Designing a minibinder against a bacterial HicA toxin

The target was a bacterial addiction module toxin of the HicA family.

Target sequence: MWSQLKNLTADELISALLKDGWRPDEASKSAIRGYIKSGSPNVRVTIHYHPKKTFGPNLLKALLADIGWAINDLKRLKLIK

Starting minibinder: PPPGFVTRILALLRERRITAEEARRIIDGASSSDLARGARALLRSPIGRSLSPAIRTRVRSAPRYFEAGDPHAKSDFLEILLAAAAE

Nothing was measured in a lab: every structure and every effect described here came from computer prediction.

The first mutant, Y65F+D76E, came out far behind in the prediction, with no reliable binding pose. The binder's Y65, in helix 5, had hydrogen-bonded to the backbone of target H48 and rested against H48, K53 and L59. Its D76, in helix 6, had hydrogen-bonded to target H48 and H50. Removing a hydroxyl and lengthening an acid could each have disturbed these bonds.

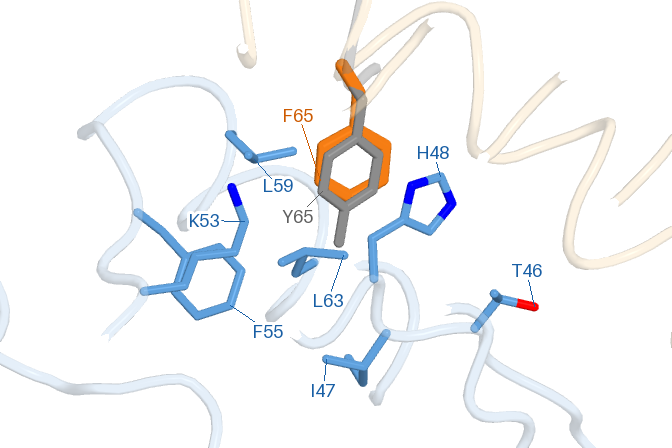
Y65F laid onto the earlier pose near target H48, K53 and L59, with the old side chain gray, the new one orange and target residues blue. Here and below, any dashes link polar atoms that lie close in one sampled model; the text follows the consensus of the predictions, so the two can differ.

H72D left predicted affinity essentially unchanged. In helix 6, the aspartate kept the histidine's contact with target H50 and added a salt bridge to K53, but that brought no evident benefit. The starting sequence remained the working design.

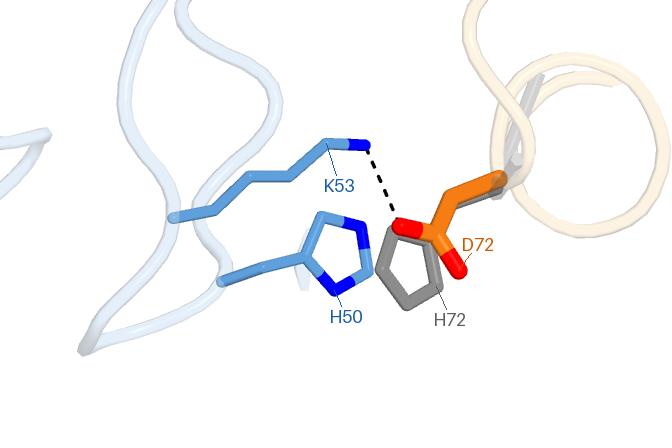
H72D beside target H50 and K53.

A68W+I80S was also neutral in the prediction and was not kept. Tryptophan extended position 68's contact from target L59 to N58, while serine nearly lost hold of target I32, and the binder's S61 let go of T46 and H48. Gains and losses may have cancelled.

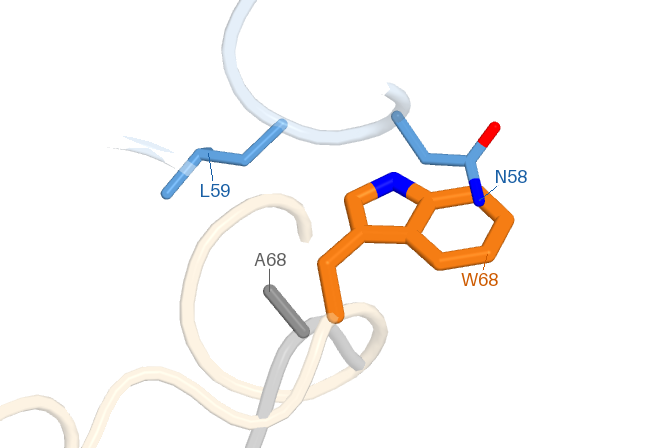
A68W beside target N58 and L59.

With A54L+S61Q+Y65M, predicted affinity fell sharply, and the binder could not be placed with confidence. A54 had only grazed the target, but S61 and Y65 had both hydrogen-bonded to its H48. Glutamine may have been too long, and methionine lacked tyrosine's ring and hydroxyl.

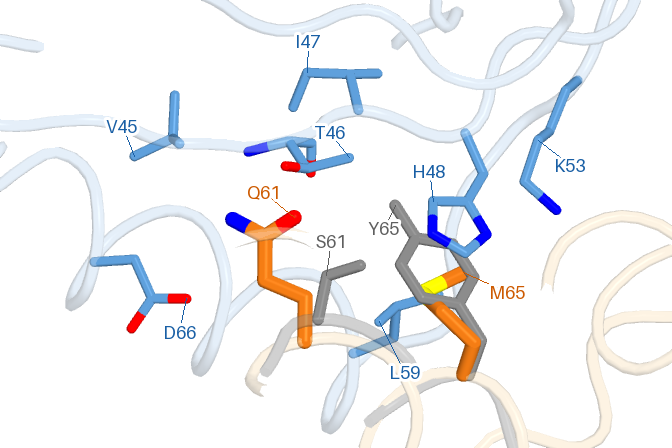
Y65M and S61Q laid onto the earlier pose near target T46, H48 and L59.

Y65D+D76E+I80T was expected to be a much weaker binder and had no dependable pose. It put a charge where tyrosine had met target L59, lengthened the acid bonded to H48 and H50, and made the contact with I32 more polar. Any of these could have contributed.

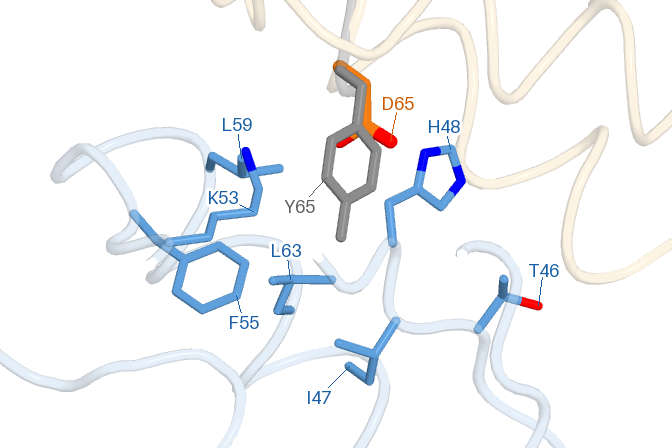
Y65D laid onto the earlier pose near target H48, K53 and L59.

The predicted effect of R64N+Y65L was strongly negative, again without a trustworthy complex. The binder's R64 had lain against target A62 and formed a salt bridge with D66. Asparagine was shorter and uncharged, and leucine could not supply Y65's hydrogen bond.

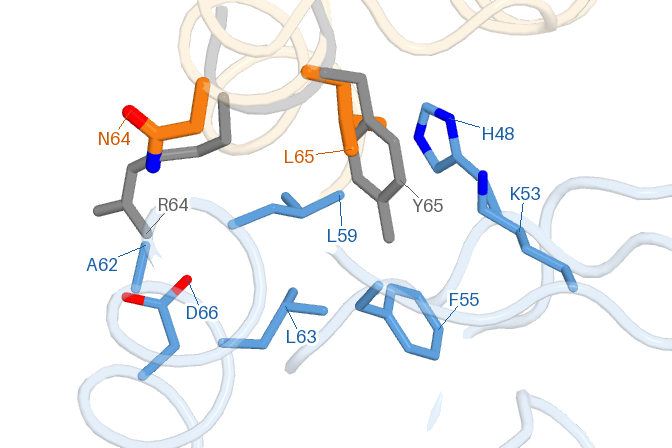
Y65L and R64N laid onto the earlier pose near target H48, L59, A62 and D66.

A68Y was predicted to boost binding greatly and became the working design. Where alanine had touched only target L59, the ring also reached N58. The binder's R64 and D70 joined in on L59, and Y65 gained a hydrogen bond to the backbone of target T46, although P53 and T57 lost their contacts with the target's R44 strand. Tighter seating around L59 probably outweighed that loss.

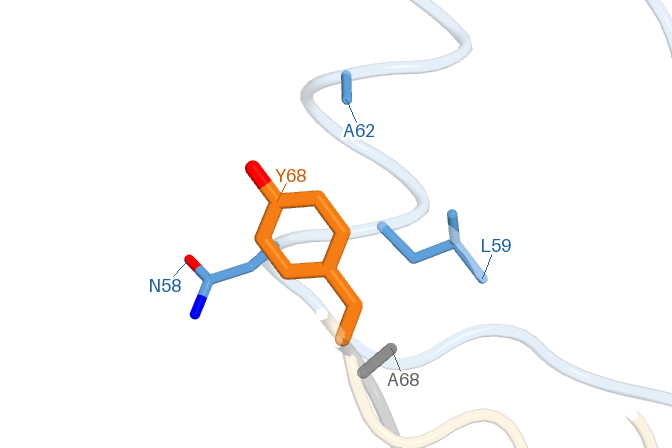
A68Y beside target N58, L59 and A62.

A54S+Y65I+E79D fell far behind in the prediction, yielding no credible pose. A54 had made no steady contact, so the other substitutions were likelier causes. Isoleucine could not reproduce Y65's two backbone bonds, and shortening E79 in helix 6 may have broken its hydrogen bonds to target S30 and the A31 backbone.

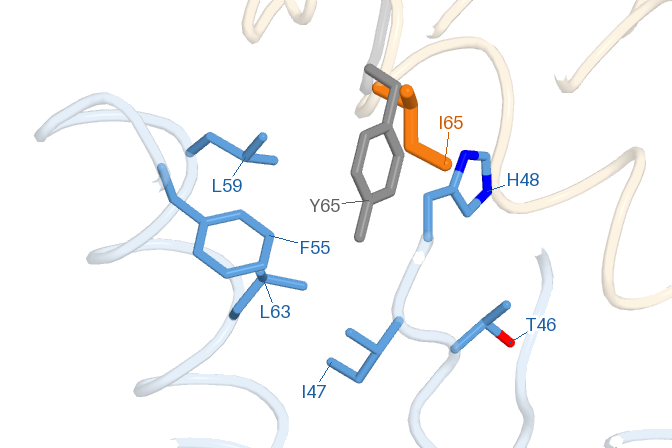
Y65I laid onto the earlier pose near target T46, H48 and L59.

Predicted affinity rose with T57N+H72D, and both substitutions entered the working design. In helix 5, threonine had merely brushed target T46, whereas asparagine settled against R44. D72 turned a hydrogen bond with target K53 into a salt bridge, and the binder's R64 and Y68 both reached A62. H72D had been neutral earlier, so its share of the gain was uncertain.

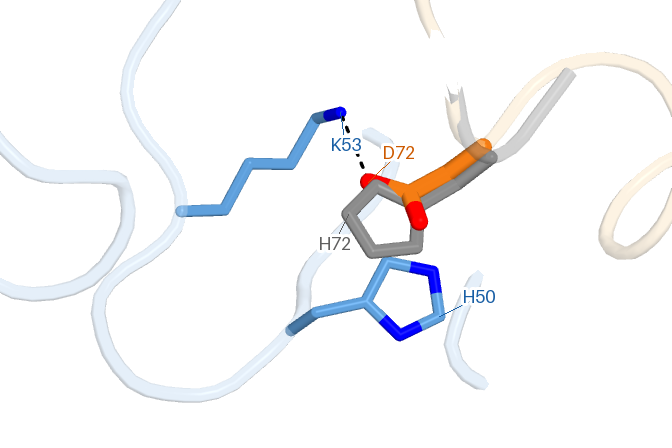
H72D next to target H50 and K53.

I47L+Y68A was predicted to diminish binding severely. The binder's position 47, in helix 4, made no steady target contact before or after. Alanine at 68 kept only target L59, giving up N58 and A62, while R64 and D70 slipped off L59 and E79 off I32. Losing the ring plausibly loosened this design, though an internal effect of I47L could not be excluded.

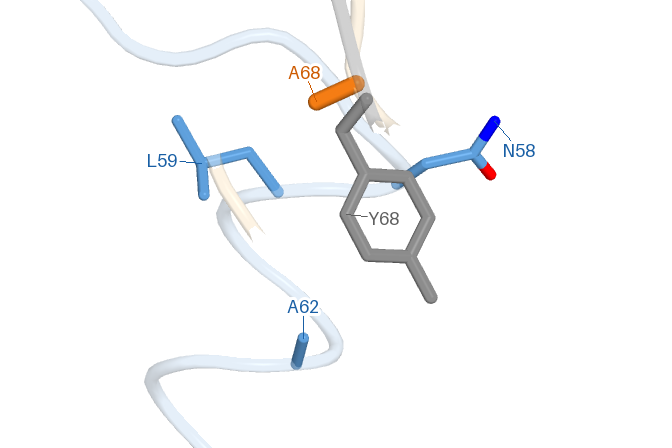
Y68A beside target N58, L59 and A62.

R58N+Y65H came out behind in the prediction. Asparagine kept touching target I32 and bonded to T46, but surrendered arginine's salt bridge to E26 and hydrogen bond to S28. Histidine still lay against target H48 and L59, yet lost L63 and both backbone bonds. A polar ring seemed able to fill part of tyrosine's role.

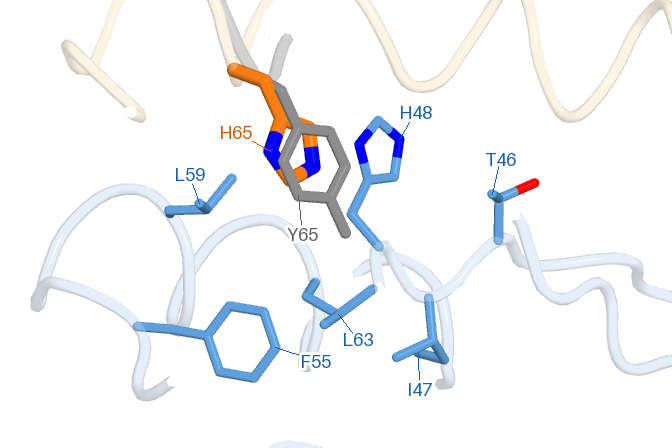
Y65H near target T46, H48, L59 and L63.

R64I alone sent predicted affinity steeply down and left no convincing pose. Arginine had laid its long chain against target L59 and A62 while pairing its charge with D66. Short, branched isoleucine offered neither that reach nor that charge, suggesting that hydrophobic bulk was not enough.

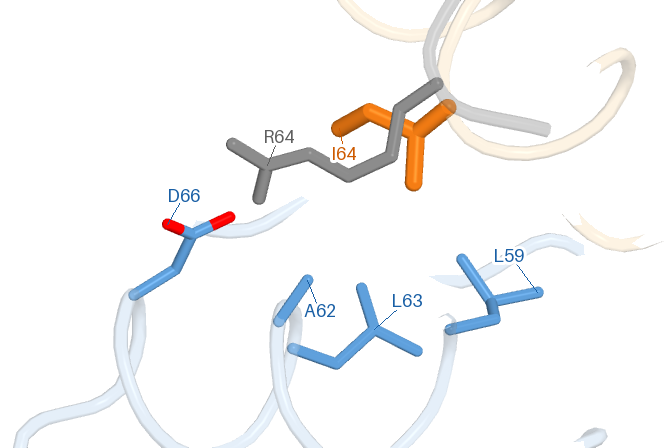
R64I laid onto the earlier pose near target L59, A62 and D66.

For Y65Q+D72S+E79A, the predicted effect was heavily negative, and no reliable complex emerged. The mutant removed the ring against target H48, L59 and L63, the acid paired with K53, and the acid bonded to S30 and A31. Their separate costs could not be told apart.

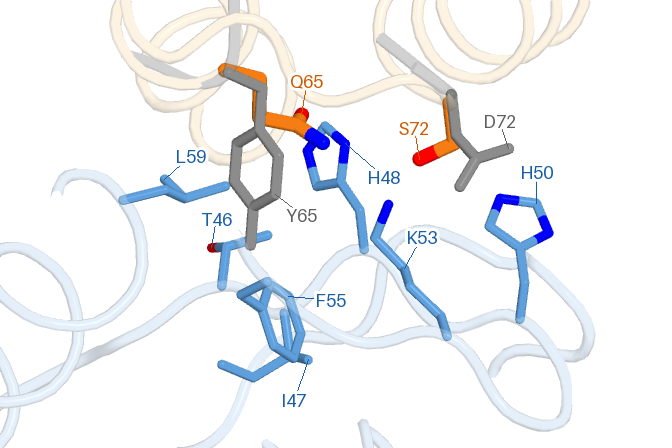
Y65Q and D72S laid onto the earlier pose near target H48, H50, K53 and L59.

D76Q was expected to bind far more weakly, and its pose was uncertain. Aspartate had tucked against target I32 while hydrogen-bonding to both H48 and H50. Glutamine was longer and neutral. Together with the earlier mutants containing D76E, this suggested that the two histidines called for a short acid.

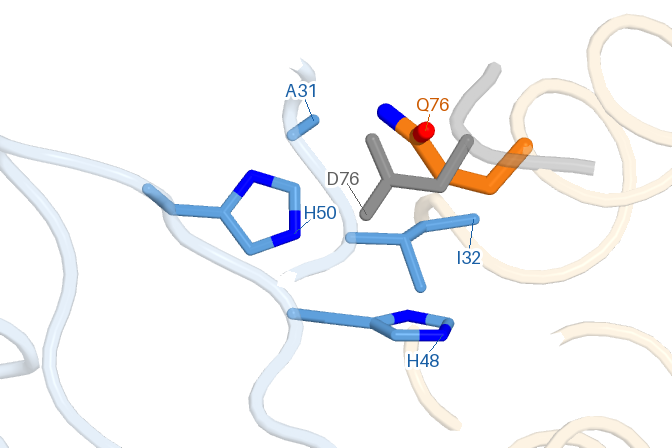
D76Q near target I32, H48 and H50.

A83S made no appreciable difference to the prediction and was set aside. Neither alanine nor serine at this helix 6 position made steady contact with the target, so the hydroxyl apparently had nothing to gain.

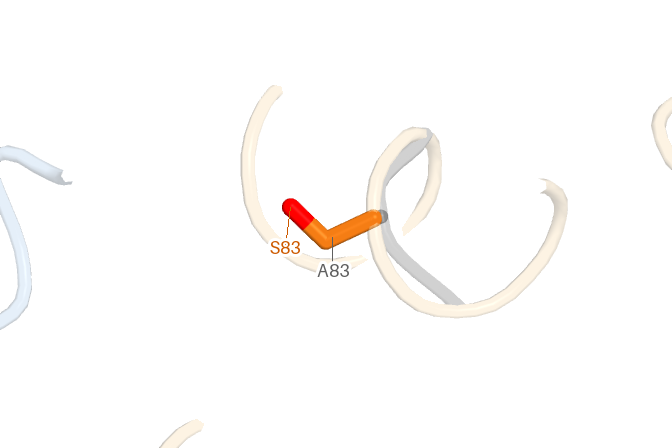
A83S, with no target residue close enough to be drawn.

Y65K+E79L lagged far behind in the prediction and found no secure pose. Lysine would have brought a charge toward target L59 and L63, both hydrophobic, while leucine could not continue E79's hydrogen bonds to S30 and A31.

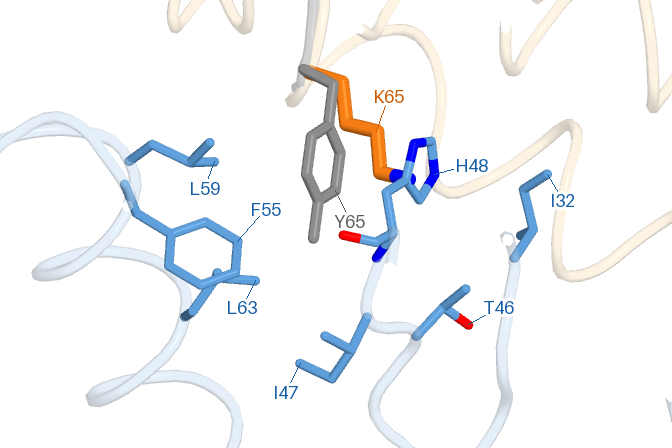
Y65K laid onto the earlier pose near target H48, L59 and L63.

I55K+Y68A+P71D came out ahead in the prediction and became the working design. I55, in helix 5, had made no steady contact, but lysine formed a salt bridge with target E26. Nearby, the binder's A54 met E26, N57 bonded to T46, and R58 gained a salt bridge to D25. D71, in a loop, only grazed target K53. Alanine at 68 again gave up N58 and A62, and S61 lost T46 and H48. The firmer hold on the target's acidic loop may have made the ring dispensable, though no substitution was tested alone.

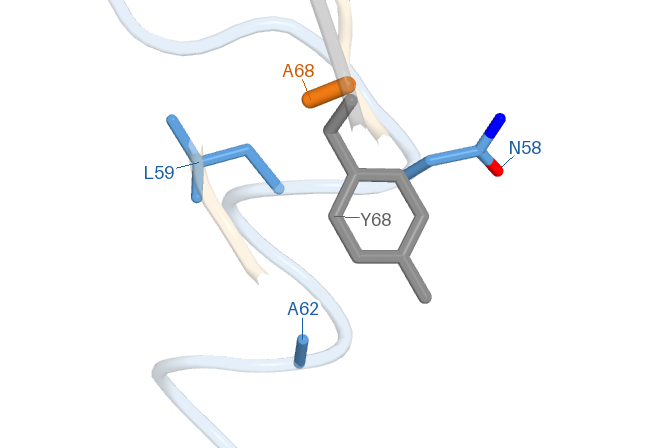
Y68A near target N58, L59 and A62.

Predicted affinity dropped markedly with I80V. One carbon smaller, valine lost isoleucine's contact with target I32, and the binder's R58 lost its bridge to D25, although N57 gained contacts with V45. Since I80S had been tolerated alongside A68W, the I32 contact did not fully explain so large a fall.

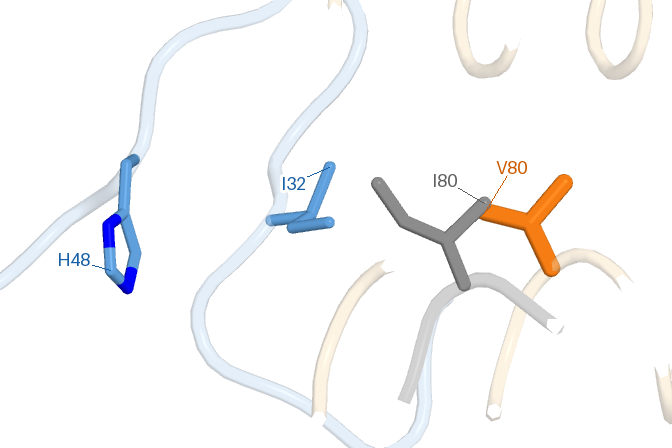
I80V near target I32 and H48.

Y65E was predicted to diminish binding drastically, leaving no well-defined complex. Tyrosine had bonded to the backbone of target T46 and H48 while nestling against H48, L59 and L63. Glutamate probably both underfilled this site and placed a charge among the leucines.

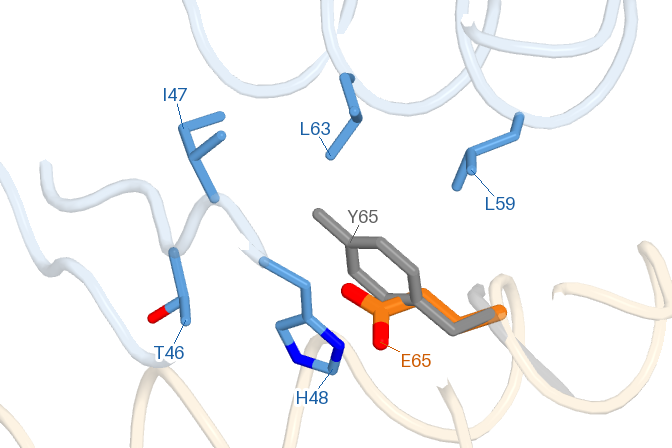
Y65E laid onto the earlier pose near target T46, H48, L59 and L63.

The best design overall carried I55K+T57N+P71D+H72D, with position 68 back at alanine. It had a confidently modelled interface and was expected to be a much stronger binder than the start.

Final sequence: PPPGFVTRILALLRERRITAEEARRIIDGASSSDLARGARALLRSPIGRSLSPAKRNRVRSAPRYFEAGDDDAKSDFLEILLAAAAE

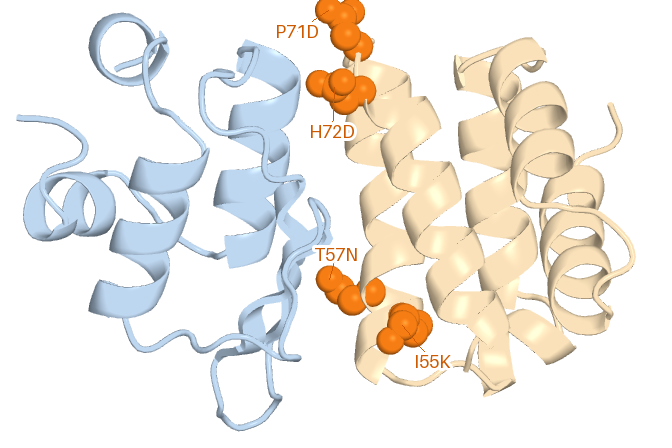
The whole final complex, with the target pale blue, the binder pale orange and side chains that differ from the start as orange spheres.

Taken together, the predictions favored an interface built on binder helices 5 and 6. At its center were tyrosine at 65, combining hydrogen bonds to the target's backbone with a ring against H48, L59 and L63, and aspartate at 76, bonded to target H48 and H50. Every mutant that replaced either fared worse, though most carried other substitutions too. Arginine suited position 64, opposite target D66, and isoleucine suited 80, against I32.

Around that center, the favored design matched the target's charges: K55 and R58 faced its acidic D25 and E26, R60 joined R64 at D66, and D70 and D72 faced K53. The binder's N57 added a hydrogen bond to target T46. Tyrosine at 68 helped in one setting, but alanine served in another. The predictions argued against trading Y65 for a charged or aliphatic side chain, lengthening D76, replacing R64 with a short hydrophobic residue, or trimming I80 to valine.